The target is a phage head-tail adapter protein from Clostridiaceae.

Target sequence: MSINSNMKPIMLQKKGKVKSPTGAPKEQWVDVKIINVAIFKTNDMLNTNSTKYNESSHTGLTFYKDVKEGINRLIKDNLVYNVTSANSQGRLNNLLLKVVDTNV

Starting nanobody, numbered sequentially along the chain: EVQLVESGGGLVQPGGSLTLSCAASGFTFSLRSMAWYRQAPGKKRELVAAIDPDGDAYYMDSVKGRFTISRDNAKNSVYLQMNSLRAEDTAVYYCARYDGGDTPRLSWGQGTLVTVSS

A model of the two together, with the target as the first chain:
Amino acid sequence: MSINSNMKPIMLQKKGKVKSPTGAPKEQWVDVKIINVAIFKTNDMLNTNSTKYNESSHTGLTFYKDVKEGINRLIKDNLVYNVTSANSQGRLNNLLLKVVDTNV
Amino acid sequence: EVQLVESGGGLVQPGGSLTLSCAASGFTFSLRSMAWYRQAPGKKRELVAAIDPDGDAYYMDSVKGRFTISRDNAKNSVYLQMNSLRAEDTAVYYCARYDGGDTPRLSWGQGTLVTVSS
Repeated sequence: MSINSNMKPIMLQKKGKVKSPTGAPKEQWVDVKIINVAIFKTNDMLNTNSTKYNESSHTGLTFYKDVKEGINRLIKDNLVYNVTSANSQGRLNNLLLKVVDTNV
Repeated sequence: EVQLVESGGGLVQPGGSLTLSCAASGFTFSLRSMAWYRQAPGKKRELVAAIDPDGDAYYMDSVKGRFTISRDNAKNSVYLQMNSLRAEDTAVYYCARYDGGDTPRLSWGQGTLVTVSS
């Protein structure tokens, strides 16, 4: 599979405190950057010793390095991907992602 | 209440130009990325261009070099300059942004129709 042909722009967010129009602080997801990420479904037949891999729904590849597990999420269309692992090796950041059902 | 109001659509000949505008209210505009989506008849809605709070822009491949997204935080507005228009650019164009909730929804307006036809 080609990394370049599968990379799509996606919104990177983090949890932060933002003042409402009335000035009261509120905790909400703040937009950080639009980044290019290739996202792939995980393959159940490749179960490993890694609990994080086995519990993820997707993997991601990006050249953007400042993605942090437990802090950031990715939003594309109506899908939310929580970043459960970010492993930056060489030029790539390898992400493990858990998709969140936004119907609720 | 969040409102996104698109305008500027119309009928234009191939090779022509058109500028779309989106007036936004009901949220802290300067802290949000904004996007333009389009939906052609019988096709799924697709991302056309996006602009982050720092003003960095992103484009789908088929519009690069022809379309320019920009924003004016003082006017709570985002714009899409469309040049060298082609028939395949015919679509309803939507201004969009994500809310900041734990279960975010993509918000958009009613859209503005762009028709590129001889």

All structures and effects on binding described here are computed rather than measured.

Would mutating the binder's Gly101 to Thr and Leu106 to Gln be expected to disrupt binding?

Result: Yes, predicted binding is weaker. Both positions lie in CDR3, but neither this design nor the starting one can be placed reliably on the target, so contacts cannot explain the loss. The starting design remains the running best.

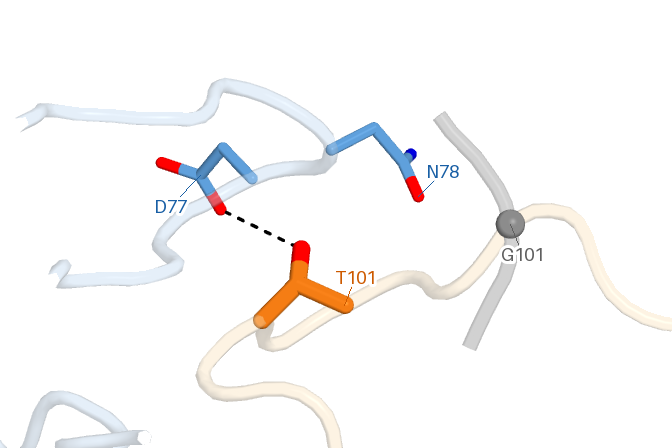
Gly101 to Thr near target Asp77 and Asn78, with the old binder laid onto the new pose, the old residue gray, the new one orange and the target's residues blue. Each close-up shows one of several predicted models, with close polar atoms joined by dashes; a bond that most other predictions lack is treated as absent in the text.

With Arg32 to Tyr and Tyr98 to Val, does the design retain, exceed or fall short of the predicted binding of the running best?

Result: It falls short. CDR1 loses a positive charge and CDR3 an aromatic ring, but without a dependable binding geometry the cause stays open. Both mutations are dropped.

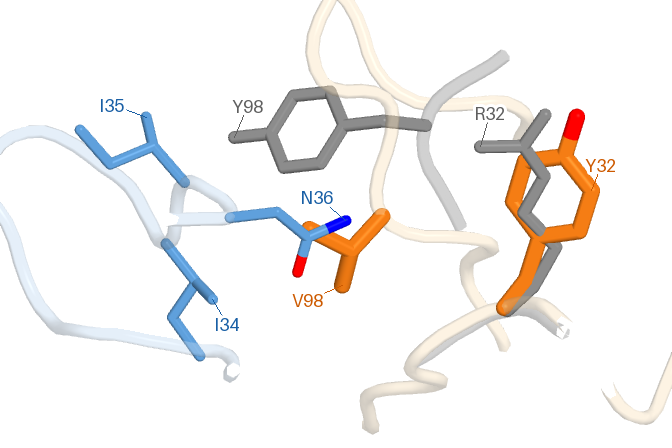
Arg32 to Tyr and Tyr98 to Val near target Ile34, Ile35 and Asn36, with the old binder overlaid on the new pose.

Would a design with Thr28 to Gln and Tyr98 to Arg be expected to bind better or worse than the running best?

Result: Better, and the modelled complex is now well defined. In CDR1, Gln28 rests against target Val18, while Arg98 lies against target Ile75, perhaps through the hydrocarbon part of its side chain. Either mutation could be responsible, and both carry forward.

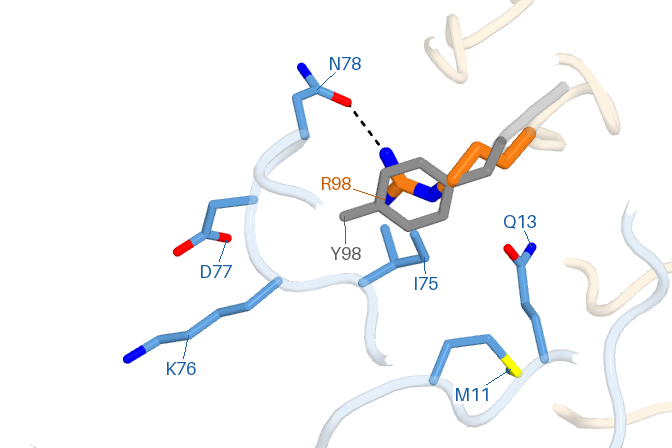
Tyr98 to Arg among target Met11, Gln13, Ile75 and Asp77.

What's the binding verdict on Pro53 to Ile with Arg98 to Tyr?

Result: Favorable, with much stronger predicted binding. The restored Tyr98 touches target Met11 as well as Ile75, a hydrophobic pair that plausibly suits a ring. In CDR2, Pro53 sits against target Asp31, whereas Ile53 only grazes Asp31 and Val32. The binder shifts, giving up its Gln28 and Leu31 contacts with target Val18, while its Tyr37 gains a hydrogen bond to target Asp77 and its Asp54 a salt bridge to target Lys33. The credit cannot be divided, and both mutations enter the running best.

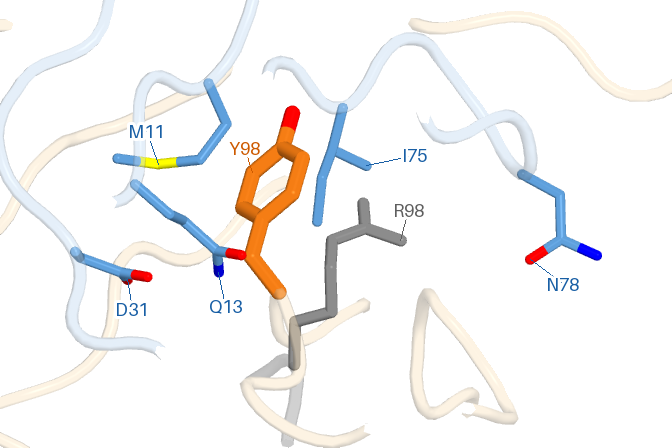
Arg98 to Tyr among target Met11, Gln13, Asp31 and Ile75.

Is a design with Arg32 to Lys and Gly100 to Ser predicted to bind better than, worse than or the same as the running best?

Result: Worse. Arg32 forms salt bridges with target Glu27 and Asp31 and hydrogen bonds to the backbone of target Trp29, while Lys32 hardly reaches Asp31. In CDR3, Ser100 keeps glycine's backbone bond to target Trp29 but loses those to Glu27 and Gln28. Charge alone may not replace arginine's branched, hydrogen-bonding tip, though either mutation could be at fault. Neither is kept.

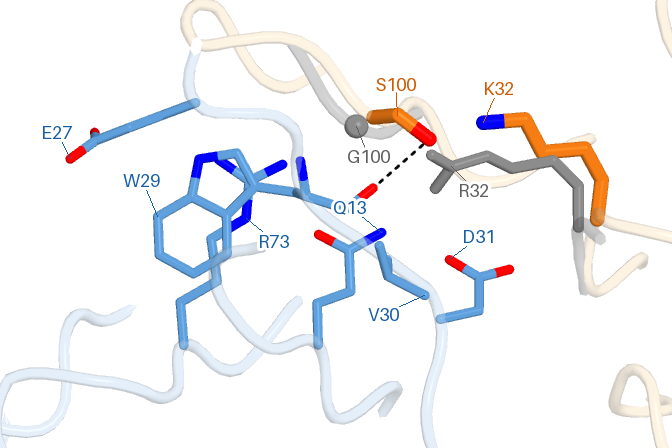
Arg32 to Lys and Gly100 to Ser beside target Glu27, Trp29 and Asp31.

Would Tyr58 to Glu be expected to disrupt binding?

Result: Yes, severely. Tyr58 in CDR2 lies against target Pro9 and Ile34 and hydrogen bonds to the Ile34 backbone. With glutamate, the binder has no reliable placement, possibly because a charged group is costly beside these nonpolar residues. The mutation is discarded.

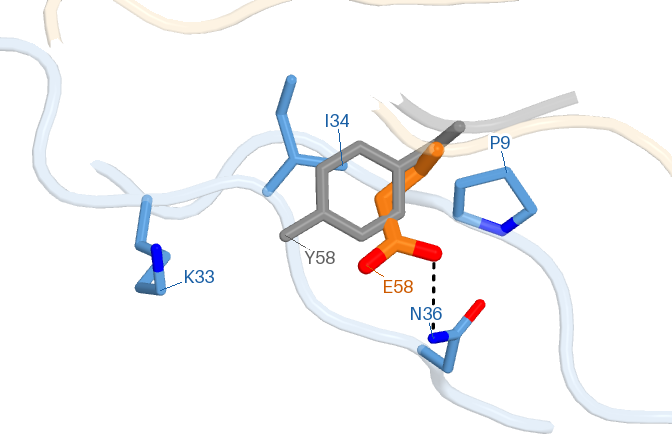
Tyr58 to Glu beside target Pro9, Lys33 and Ile34.

With Ser33 to Lys and Leu106 to Ile, does the design retain, exceed or fall short of the predicted binding of the running best?

Result: It falls far short. Ser33 in CDR1 hydrogen bonds to target Asp31 through both backbone and side chain, and Leu106 leans on target Asp77. The mutated complex is poorly defined. Lysine could complement the aspartate's charge but may be too long, although its effect is not isolated. Both mutations are dropped.

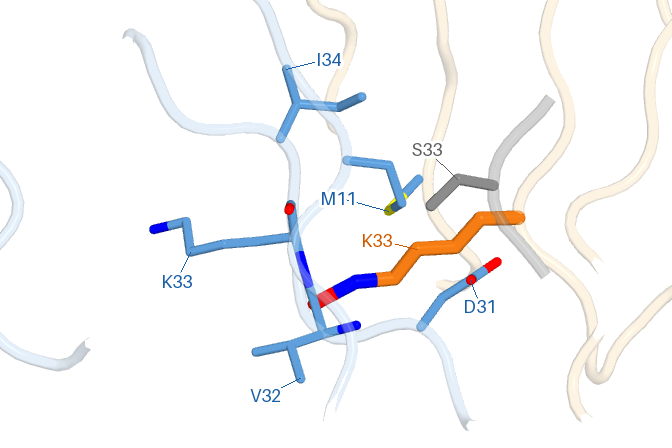
Ser33 to Lys beside target Met11, Asp31 and Lys33.

Would a design with Tyr98 to Phe and Asp99 to Arg be expected to bind better or worse than the running best?

Result: Neither; it is about the same, in a shifted pose. Phe98 keeps target Met11 but trades Ile75 for Pro9, Ile10 and Ile34. Replacing Asp99 in CDR3 removes a negative charge near target Glu27, but this position's backbone bonds to target Gln13 and Arg73 also go, and Arg99 meets target Val104 instead. Elsewhere, binder Arg32 loses its salt bridge to target Asp31, while binder Gly100 gains a backbone bond to target Asp77. Gains and losses appear to cancel, and the running best stands.

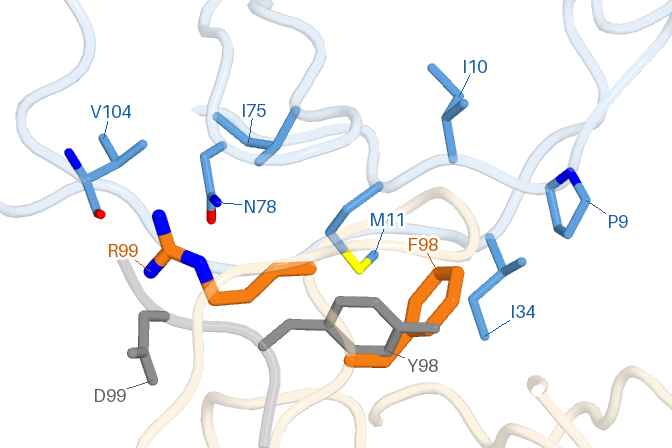
Tyr98 to Phe and Asp99 to Arg near target Pro9, Met11, Ile34 and Val104, with the old binder overlaid on the new pose.

What's the binding verdict on Tyr98 to Phe alone?

Result: Unfavorable, with much weaker predicted binding and no trustworthy pose. Only a hydroxyl is removed, and tyrosine's packing against target Met11 and Ile75 does not explain so large a loss. Phenylalanine is tolerated alongside Arg99, so its effect seems to depend on its neighbor. Tyr98 stays.

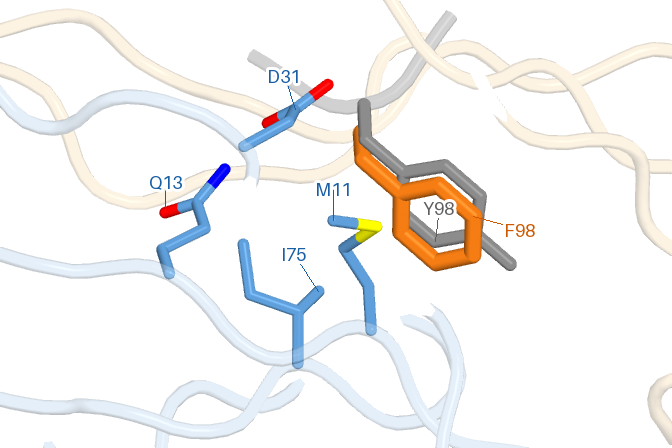
Tyr98 to Phe among target Met11, Gln13, Asp31 and Ile75.

Is a design with Asp52 to Phe and Gly100 to Leu predicted to bind better than, worse than or the same as the running best?

Result: Far worse. Asp52 in CDR2 nestles against target Lys33 and Ile34 and forms a salt bridge with the lysine, which phenylalanine cannot do. Leucine may also crowd the close backbone pairing of Gly100 with target Gln28 and Trp29. No clear pose emerges to separate these explanations, and neither mutation is kept.

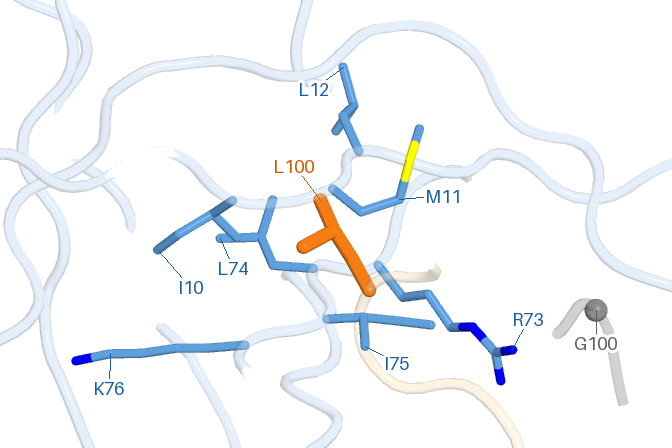
Gly100 to Leu, laid onto the earlier design's pose, with target Met11, Arg73 and Ile75.

Would Arg32 to Ile be expected to disrupt binding?

Result: Yes, severely, and the binder's placement becomes uncertain. Isoleucine can replace neither the salt bridges to target Glu27 and Asp31 nor the hydrogen bond to the target Trp29 backbone. This single mutation suggests that Arg32 anchors the binder at an acidic patch, and the arginine is retained.

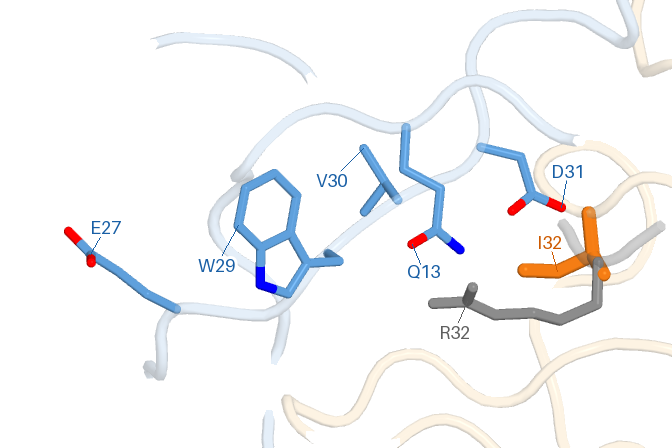
Arg32 to Ile beside target Glu27, Trp29 and Asp31.

With Ile53 to Pro and Gly101 to Pro, does the design retain, exceed or fall short of the predicted binding of the running best?

Result: It falls short. Pro53 again rests on target Asp31, while Pro101 meets target Pro9 in place of glycine's backbone bond to target Arg73. The pose shifts and new hydrogen bonds form, but those from binder Ser33 to target Asp31 and binder Tyr37 to target Asp77 disappear. Proline's rigidity in either loop may be responsible. Both mutations are dropped.

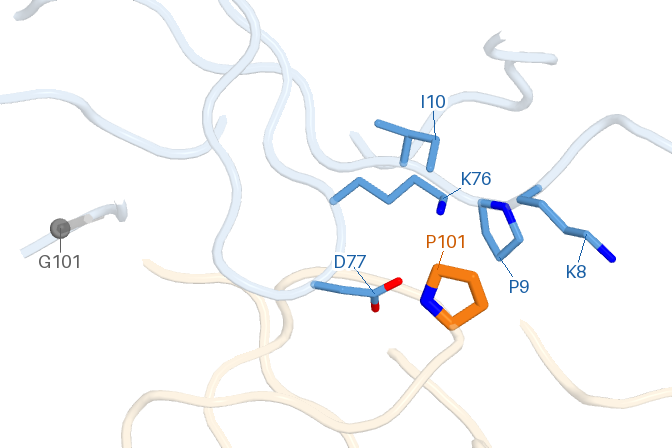
Gly101 to Pro near target Lys8, Pro9 and Asp77, with the old binder overlaid on the new pose.

Would a design with Ser33 to Arg and Arg97 to Tyr be expected to bind better or worse than the running best?

Result: Far worse, with no dependable pose. Tyrosine cannot make the salt bridge that links Arg97 in CDR3 to target Glu27, and arginine may be too bulky where Ser33 meets target Asp31. Either could account for the loss, and the running best is unchanged.

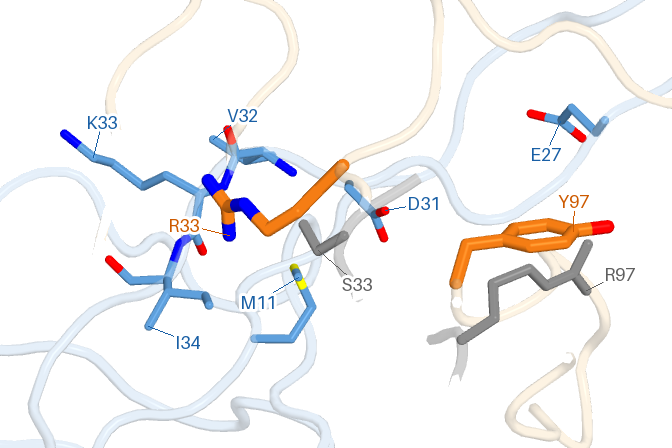
Ser33 to Arg and Arg97 to Tyr with target Met11, Glu27 and Asp31.

What's the binding verdict on Tyr58 to Gly?

Result: Favorable, with stronger predicted binding. Glycine only brushes target Pro9 and Ile34 and lacks tyrosine's hydrogen bond, and binder Asp99 loses its backbone bond to target Arg73. In exchange, binder Arg32, Ser33 and Ala50 settle against target Asp31, Met11 and Ile34, respectively. Removing the ring may let the binder sit closer, which suggests that Glu58 suffers from what glutamate adds rather than from the missing tyrosine. Gly58 joins the running best.

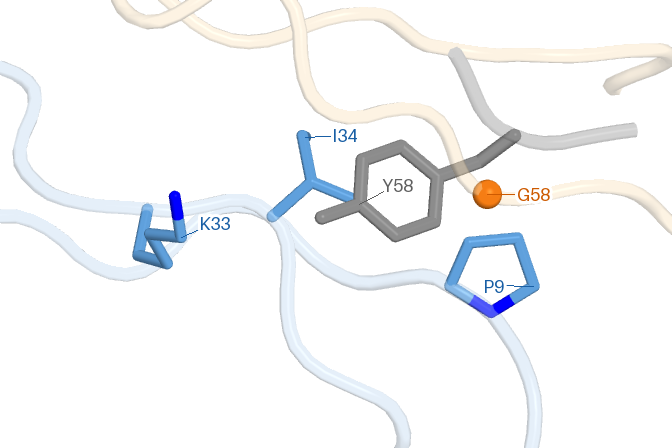
Tyr58 to Gly beside target Pro9, Lys33 and Ile34.

Is a design with Ser33 to Thr and Gly101 to Asp predicted to bind better than, worse than or the same as the running best?

Result: Far worse, and the complex is no longer well defined. Ser33 fits against target Met11 and Asp31, where even an extra methyl may be too much. Aspartate might instead distort the loop where the Gly101 backbone bonds to target Arg73. Neither mutation carries forward.

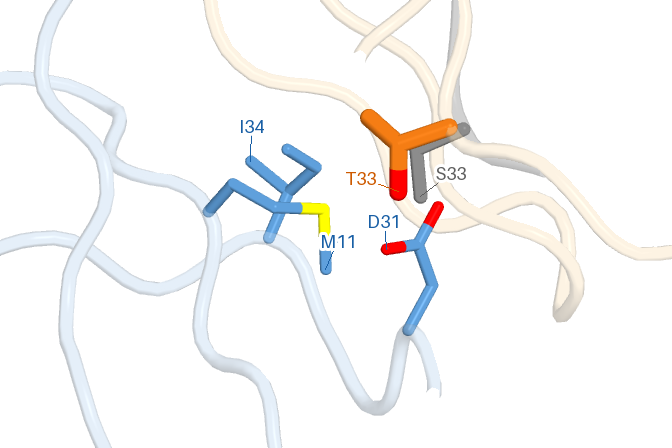
Ser33 to Thr, laid onto the earlier design's pose, with target Met11, Asp31 and Ile34.

Would Gly100 to Asn with Leu106 to Tyr be expected to disrupt binding?

Result: Yes, greatly. Gly100 pairs backbone to backbone with target Trp29, while Leu106 touches target Asp77 and bonds through its backbone to target Asn78. Larger side chains may dislodge CDR3, though the new pose is too uncertain to tell. Both mutations are discarded.

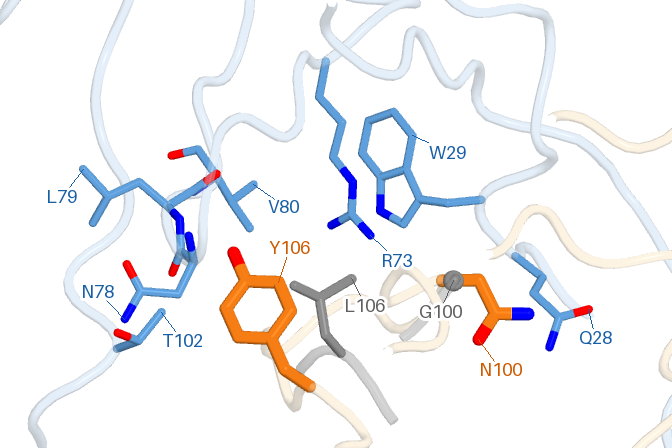
Gly100 to Asn and Leu106 to Tyr with target Trp29, Arg73, Asn78 and Val80.

With Ile51 to Leu and Ile53 to Phe, does the design retain, exceed or fall short of the predicted binding of the running best?

Result: It falls far short. Both CDR2 isoleucines only skim the target. Leu51 loses the faint contact with target Ile34, while Phe53 presses against target Asp31. Binder Tyr37 gains a bond to the target Asp77 backbone, but binder Arg32 loses its hold on target Asp31 and Trp29. The new ring may displace the arginine, although Leu51 could contribute. Neither is kept.

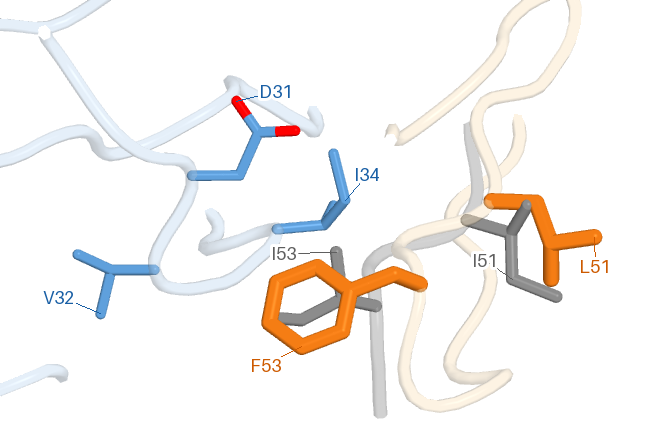
Ile51 to Leu and Ile53 to Phe beside target Asp31, Val32 and Ile34.

The best design overall carries Thr28 to Gln, Pro53 to Ile and Tyr58 to Gly, and is predicted to bind far better than the start.

Its sequence: EVQLVESGGGLVQPGGSLTLSCAASGFQFSLRSMAWYRQAPGKKRELVAAIDIDGDAGYMDSVKGRFTISRDNAKNSVYLQMNSLRAEDTAVYYCARYDGGDTPRLSWGQGTLVTVSS

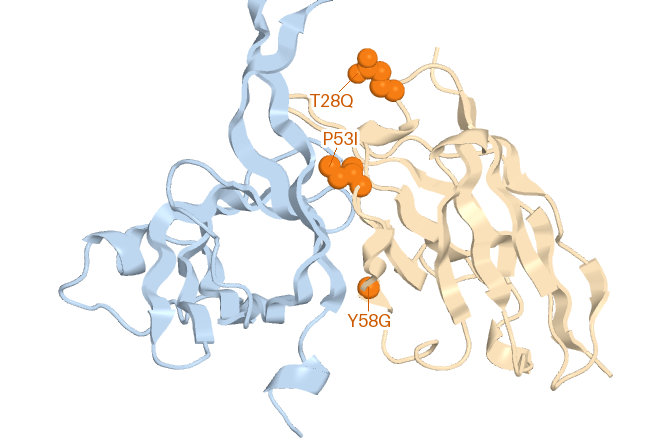
The final complex, with the target pale blue, the binder pale orange and the side chains that differ from the start as orange spheres.

The predictions favor a binder that matches the charges along the target strand bearing Asp31 and Lys33. Binder Arg32 and a small Ser33 hold the aspartate, while binder Asp52, Asp54 and Asp56 surround the lysine. From the framework, Tyr37 hydrogen bonds to target Asp77, and nonpolar Leu47 and Met60 cover target Pro9. In CDR3, they favor Tyr98 against target Met11 and Ile75, glycines at 100 and 101 whose backbones reach target Trp29 and Arg73, and Pro104 and Leu106 against target Val80 and Asp77, respectively.

At binder position 58, the predictions prefer glycine to tyrosine and strongly disfavor glutamate. They also argue against replacing Arg32 or removing only the hydroxyl of Tyr98. Less certainly, because the evidence comes from paired mutations, they discourage added bulk at binder positions 33, 100 and 101, loss of the charge at 52 or 97, and an aromatic ring at 53.